The surface that the binder covered on its target, a Fis family transcriptional regulator from Pseudomonas, consisted of one face of a helix, the strand beside it, and an adjoining patch of helices and loops. Hydrophobic and aromatic side chains lay among charged ones of both signs. All structures and binding outcomes described here were computed, and none is an experimental observation.

Target sequence: MPPGKRELARIERRLMTTLTEACETAKGEIEGFTWLTHAADLNALAETLNVIWVFETQADRKRALVNAKARIFELTALALNEANIDLIPSNLNVRFDSEEECQRTHGGDWNTRLTQSRVSKGG

Starting sequence of the 88-residue minibinder: MSLRDFVSHLRWIASYGPQNPELALETAEEARERYERFMREEGEDSEASRLIAEIFDLLIKILREGPDASEEDHARLRELFERARRAV

In silico complex, binder last:
Amino acid sequence: MPPGKRELARIERRLMTTLTEACETAKGEIEGFTWLTHAADLNALAETLNVIWVFETQADRKRALVNAKARIFELTALALNEANIDLIPSNLNVRFDSEEECQRTHGGDWNTRLTQSRVSKGG
Amino acid sequence: MSLRDFVSHLRWIASYGPQNPELALETAEEARERYERFMREEGEDSEASRLIAEIFDLLIKILREGPDASEEDHARLRELFERARRAV
């Protein structure tokens, strides 16, 4: 049985809370990390949920991919589990991005950058 | 919680507003109440604190207007975020 609209709204509200806690924890631990966000089609949450971790610079992003990737996946998975999102670990979609790259390619327009990323495979 | 943390949280709220404007608006209003309490109890007036207050007001206006929100307001919000990022 797929969850109804009321249950999906509850899940998304809880996810906001649990990802906020993950964000605050990570800002104390991971150099250059600044904010995170999520994107999902709630009708296909398990298949489409992306959590995007945003860093100040590309250098910060690259360093995190080398030094903090496992911790970031752990924090993301904990937040999703706390929000009652039951994902197979291999389906956890975590992306790393930066303010620097958004500025270079989209002039700092995160809404456009995030929308293009969600809809376009090439973009 | 710090002024940087409020900017981070505002970025997130603004980024998912198109997907769920009702939840984004609720979250923004709750965060503004927390920000106002923070400023009364701990905060010092600064360029960053004034920018954050301005961002709350404009973001909430945009979320309430939904599709009717002007491109000028969206561009202004992006400018405010960039200034706030540099100020904190």

Helix 1 of the binder made most of the contacts, with its Trp12 reaching both the target helix and the strand, while helices 2 and 4 met charged target residues. Each mutant was made from the working design, the best sequence up to that point, and compared with it.

Changing Gln19 to Tyr, at the end of binder helix 1, reduced predicted binding. The glutamine had rested against target Ala39 and hydrogen-bonded to the backbone of target Ala40. Tyrosine kept the hydrogen bond but lay against target Ala40 and Leu42 instead. The shifted packing apparently did not repay the cost of accommodating a ring, and Gln19 stayed.

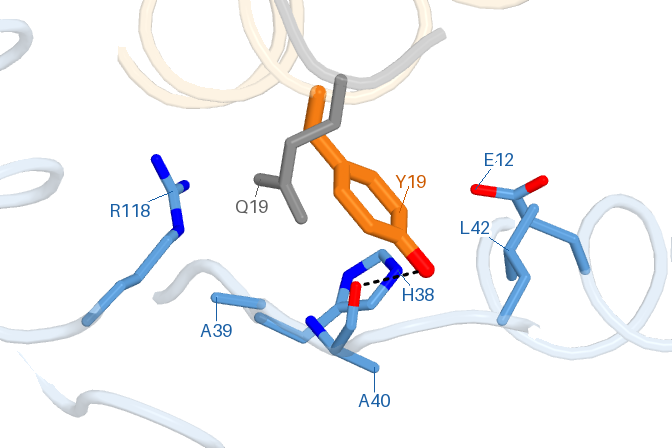
Gln19 to Tyr, with the old side chain in gray, the new one in orange, and target residues including Ala39, Ala40 and Leu42 in blue. In every panel, a dashed line is a polar contact in that particular model; the text counts only contacts that most of the models share.

Asp5 to Arg, early in helix 1, was disfavored by the calculation. Reversing the charge exchanged a salt bridge with target Lys27 for one with target Glu24, and binder Ser8 lost its hydrogen bond to the backbone of target Thr34. Salt bridges need not be interchangeable, since reaching a new partner may disturb neighboring contacts. Asp5 was retained.

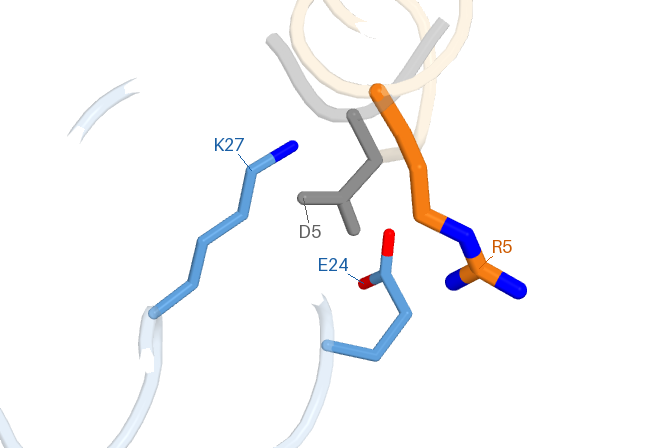
Asp5 to Arg, beside target Glu24 and Lys27.

A mutant combining Arg11 to Leu in helix 1 with Leu23 to Tyr in helix 2 scored far below the working design and was dropped. Arg11 had lain against target Trp35 and paired with target Glu99, while Leu23 had touched target Glu12 and Arg13. The mutant could not be placed reliably on the target, so its contacts were unknown. Leucine cannot form the salt bridge, but neither change could be blamed separately.

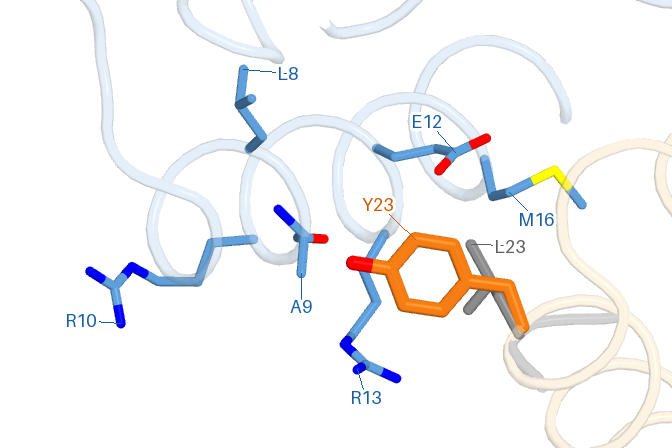
Leu23 to Tyr near target Glu12, Arg13 and Met16, with the mutant overlaid on the earlier design's pose.

Arg85 to Lys, in helix 4, gave a poorer predicted binder. Lysine preserved the salt bridge with target Glu56 but lost the contact with target Glu99, and binder Tyr16 no longer touched target Met16. Arginine, which was kept, may have spanned the acidic residues better with its longer side chain and broad guanidinium group.

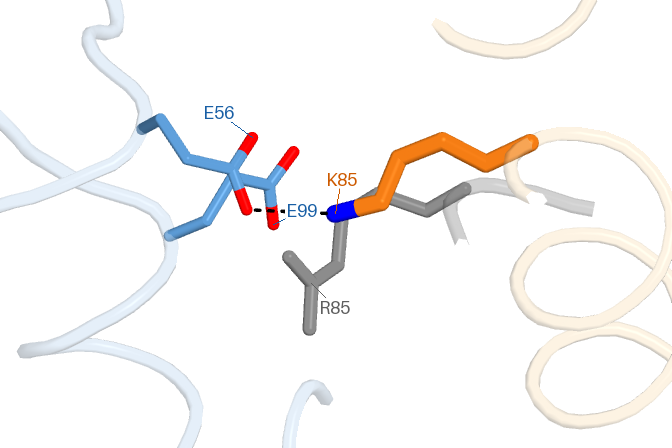
Arg85 to Lys, with target Glu56 and Glu99.

When Met1 to Pro and Tyr16 to Arg were made together, computed binding went up. Position 1, at the binder's amino terminus, had no lasting contact with the target in either form. In helix 1, Tyr16 had leaned on target Met16 and His38. Arginine stayed against His38, hydrogen-bonded to its side chain and backbone, and formed a salt bridge with target Glu12. This polar network plausibly outweighed the loss of binder Gln19's contacts with target Ala39 and Ala40, although the mutant did not separate the two changes. Both entered the working design.

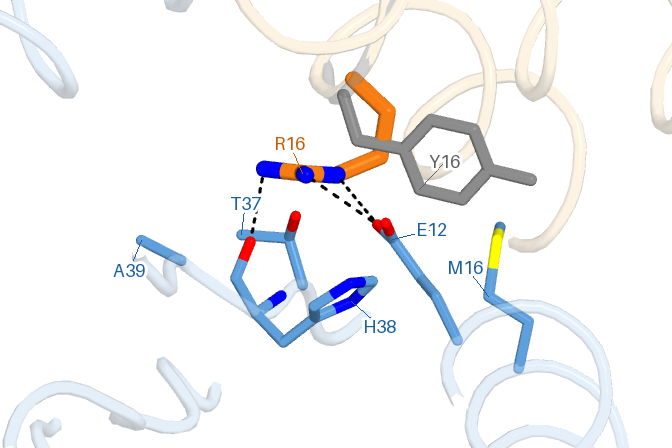
Tyr16 to Arg, among target Glu12, Met16 and His38.

His9 to Asp, also in helix 1, improved predicted binding and was carried forward. The histidine had only grazed target Thr20, and the aspartate found no consistent partner. Elsewhere, binder Arg11 gained a contact with target Trp110. The benefit may have been indirect, as the contacts at position 9 did not explain it.

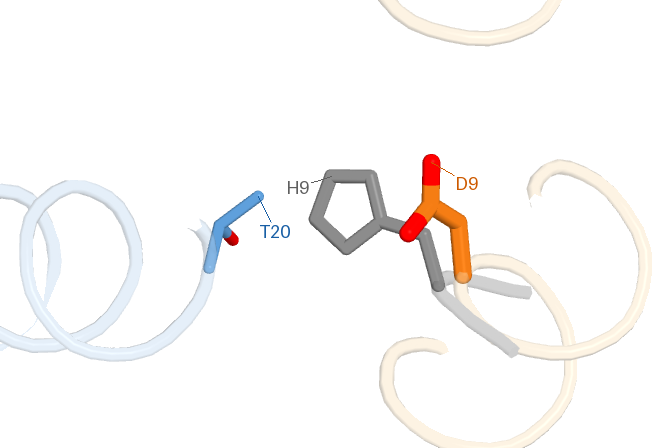
His9 to Asp, near target Thr20.

With Arg78 to Glu in helix 4, computed binding went down sharply. Both side chains lay against target Asp109, but glutamate brought a negative charge close to that carboxylate, making repulsion a likely cause. Helix 1 also suffered: binder Arg4 and Ser8 lost their hydrogen bonds to the backbones of target Phe33 and Thr34, and binder Arg11 parted from target Trp110. The change was discarded.

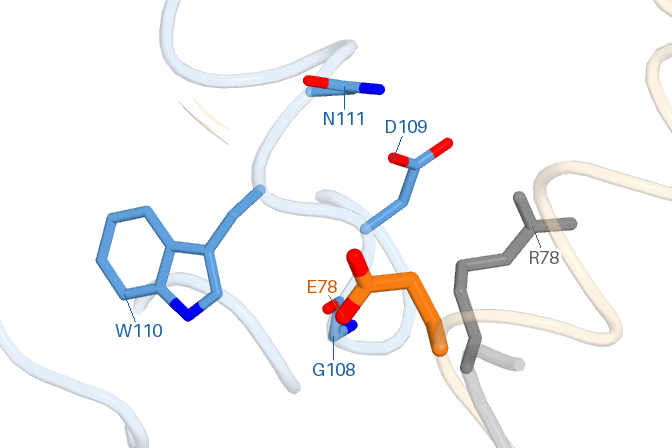
Arg78 to Glu, beside target Asp109 and its neighbors.

The Arg4 to Val mutant scored below the working design. From the beginning of helix 1, arginine had hydrogen-bonded to the backbone of target Phe33, whereas the short, nonpolar valine merely brushed target Lys27. The contacts of binder Ser8 with target Thr34 and binder Arg11 with target Trp110 disappeared too. A long polar side chain seemed more suitable here, and Arg4 remained.

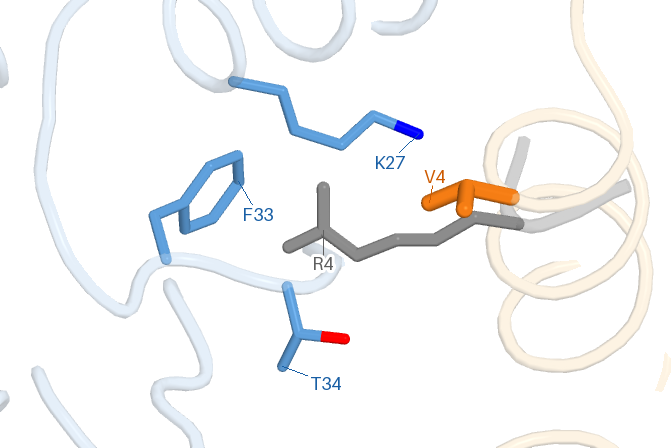
Arg4 to Val, with target Lys27, Phe33 and Thr34.

Arg11 to Lys left predicted binding essentially unchanged. Like arginine, lysine lay along target Trp35 and formed a salt bridge with target Glu99, although it did not touch target Trp110. A long side chain ending in a positive charge therefore appeared sufficient, and the Trp110 contact seemed to count for little by itself. With no gain, the working design kept Arg11.

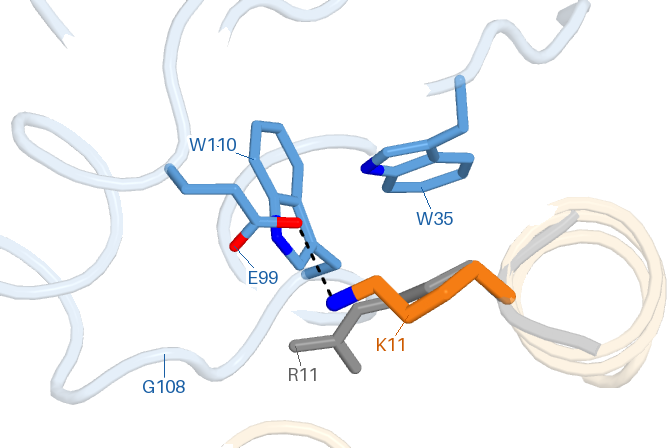
Arg11 to Lys, among target Trp35, Glu99 and Trp110.

Arg16 to Tyr, which restored the starting residue, was strongly disfavored by the calculation. Tyrosine touched target Glu12, Met16 and His38, and binder Gln19 recovered its original contacts. However, the salt bridge with Glu12 became a hydrogen bond, the hydrogen bonds to His38 vanished, and binder Arg11 lost target Trp110. Because Pro1 was still present, this mutant isolated position 16 and showed that the arginine mattered in its own right. Arg16 stayed.

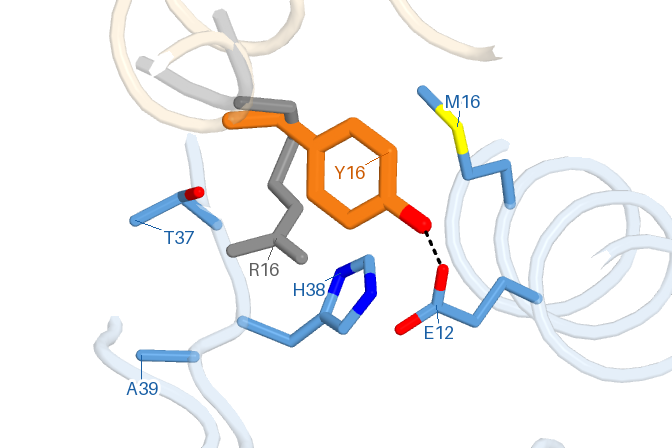
Arg16 to Tyr, with target Glu12, Met16 and His38.

Arg85 to Lys was made again, now alongside Pro1, Asp9 and Arg16, and predicted binding was greatly reduced. As before, lysine paired with target Glu56 but gave up target Glu99, and this time binder Ser8 lost its hydrogen bond to target Thr34. Rejection in both backgrounds suggested that position 85, unlike position 11, depended on the shape of arginine and that charge alone was insufficient.

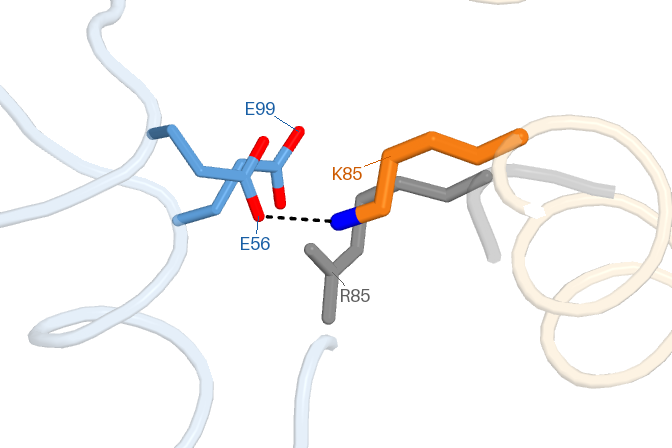
Arg85 to Lys in the updated background, beside target Glu56 and Glu99.

Ala14 to Arg, in helix 1, produced a much poorer predicted binder and was not adopted. Both residues made only glancing contact with target Asn111, so the arginine added bulk and charge without finding a partner. Binder Arg11 lost its contact with target Trp110, but that loss had been tolerated with lysine at position 11. The contacts did not account for so large an effect.

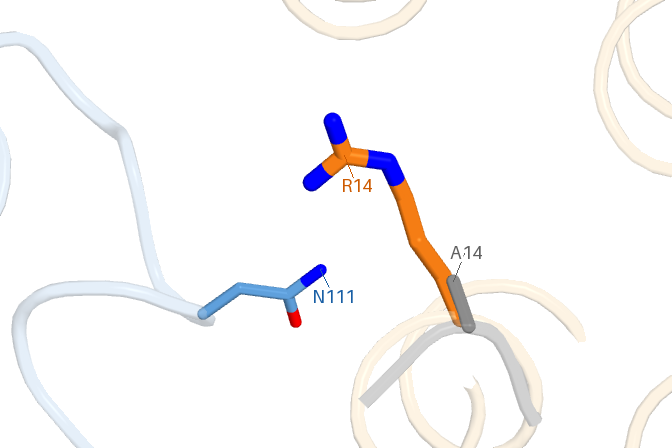
Ala14 to Arg, near target Asn111.

Computed binding also went down steeply with Ser15 to Ala in helix 1. Alanine still sat against target Trp35 but lacked the hydroxyl that had hydrogen-bonded to target Thr37, and binder Arg4 lost its bond to the backbone of target Phe33. Removing the hydroxyl may have left Thr37 covered but without a polar partner. The serine was retained.

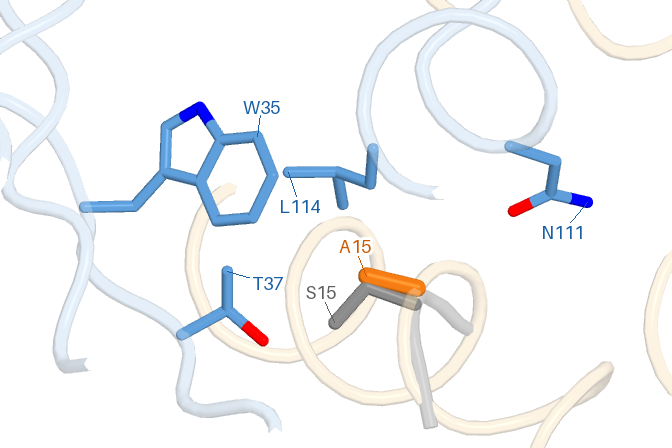
Ser15 to Ala, with target Trp35 and Thr37.

The Arg78 to Gln mutant scored far below the working design. Neutral glutamine remained against target Asp109, while binder Gln19 regained its hydrogen bond to target Ala40 and binder Arg4 lost its own to target Phe33. Repulsion could not explain this result. Taken together, the glutamate and glutamine mutants pointed to the value of a positive side chain beside Asp109, and Arg78 was kept.

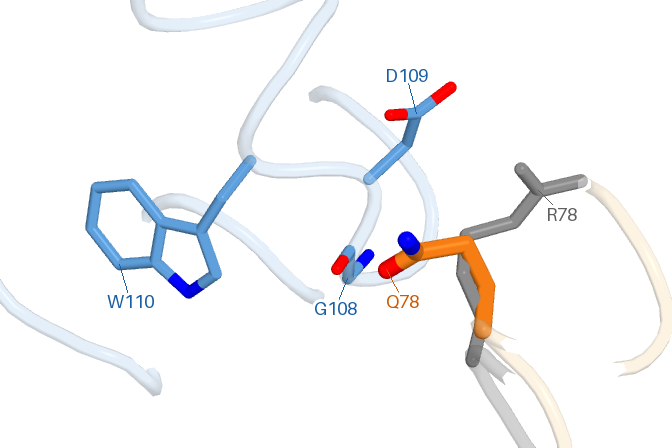
Arg78 to Gln, beside target Gly108, Asp109 and Trp110.

Trp12 to Tyr, in the middle of helix 1, was strongly favored by the calculation. Tyrosine kept the packing against target Met16, Leu19, Leu36, Thr37 and His38 and the hydrogen bond to His38, giving up the contact with target Thr20 and the hydrogen bond to Thr37. Around it, binder Arg16 reached target Met16, binder Asp5 touched target Glu24, and the backbone of binder Arg4 hydrogen-bonded to target Lys27, although binder Ser8 lost its bond to target Thr34. The smaller ring may have let the whole helix settle more comfortably. Tyr12 joined the working design.

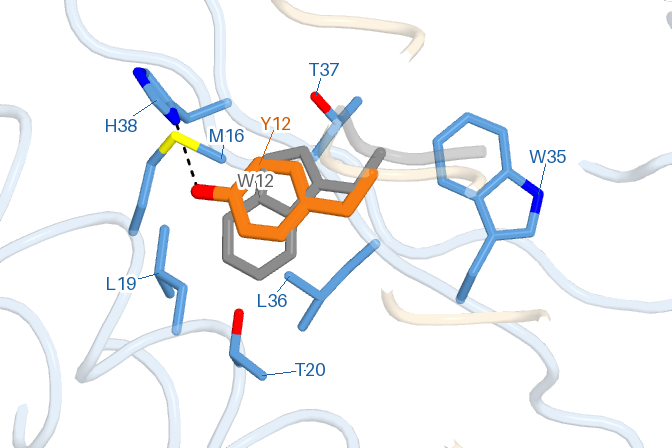
Trp12 to Tyr, among target Met16, Leu19, Thr20, Leu36, Thr37 and His38.

Combining Ser8 to Phe in helix 1 with Arg85 to Tyr in helix 4 greatly reduced predicted binding. Phenylalanine lay against target Lys27, Thr34 and Trp35 but could not reproduce serine's hydrogen bond to Lys27. Tyrosine replaced the salt bridge to target Glu56 with a hydrogen bond and lost target Glu99. The newly gained contacts of binder Arg4 and Asp5 also disappeared. Either change could have been responsible, and neither was kept.

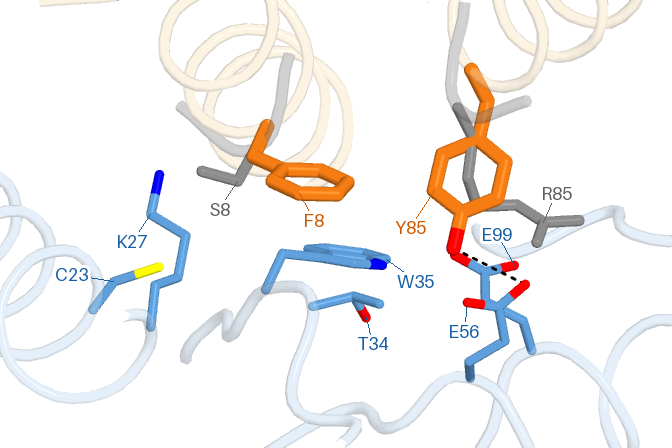
Ser8 to Phe and Arg85 to Tyr, with target Lys27, Thr34, Trp35, Glu56 and Glu99.

The best design overall thus carried Met1 to Pro, His9 to Asp, Trp12 to Tyr and Tyr16 to Arg. It was a far better predicted binder than the starting design, and its interface was modelled with confidence.

Final sequence: PSLRDFVSDLRYIASRGPQNPELALETAEEARERYERFMREEGEDSEASRLIAEIFDLLIKILREGPDASEEDHARLRELFERARRAV

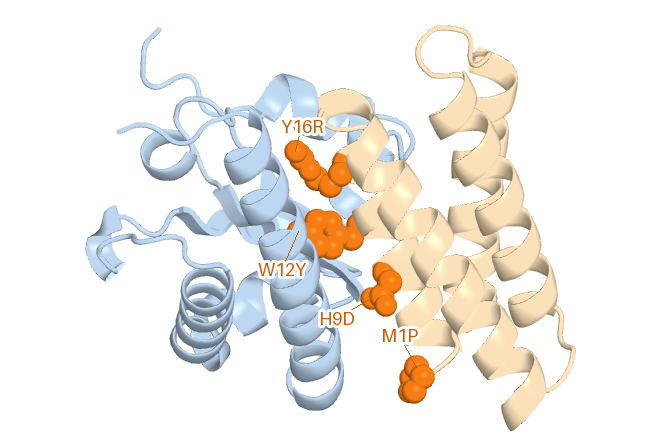
The final complex, with the target in pale blue, the binder in pale orange, and side chains differing from the start as orange spheres.

Against this target, the predictions favored an interface carried by binder helix 1. Its center was best served by tyrosine rather than tryptophan at position 12, a small hydroxyl-bearing residue at 15 for target Thr37, and arginine at 16 for target Glu12 and His38. Binder position 11 accepted arginine or lysine beside target Trp35 and Glu99, while binder Arg4, Asp5 and Ser8 provided polar contacts around target Lys27. Aspartate was preferred to histidine at position 9 for reasons that remained unclear. On helix 4, the predictions favored arginine at 78 beside target Asp109 and at 85 beside target Glu56 and Glu99. They argued against replacing either arginine, even with lysine at 85, against reversing the charge at 5 or shortening the side chain at 4 to valine, and against adding bulk at 14 or 19.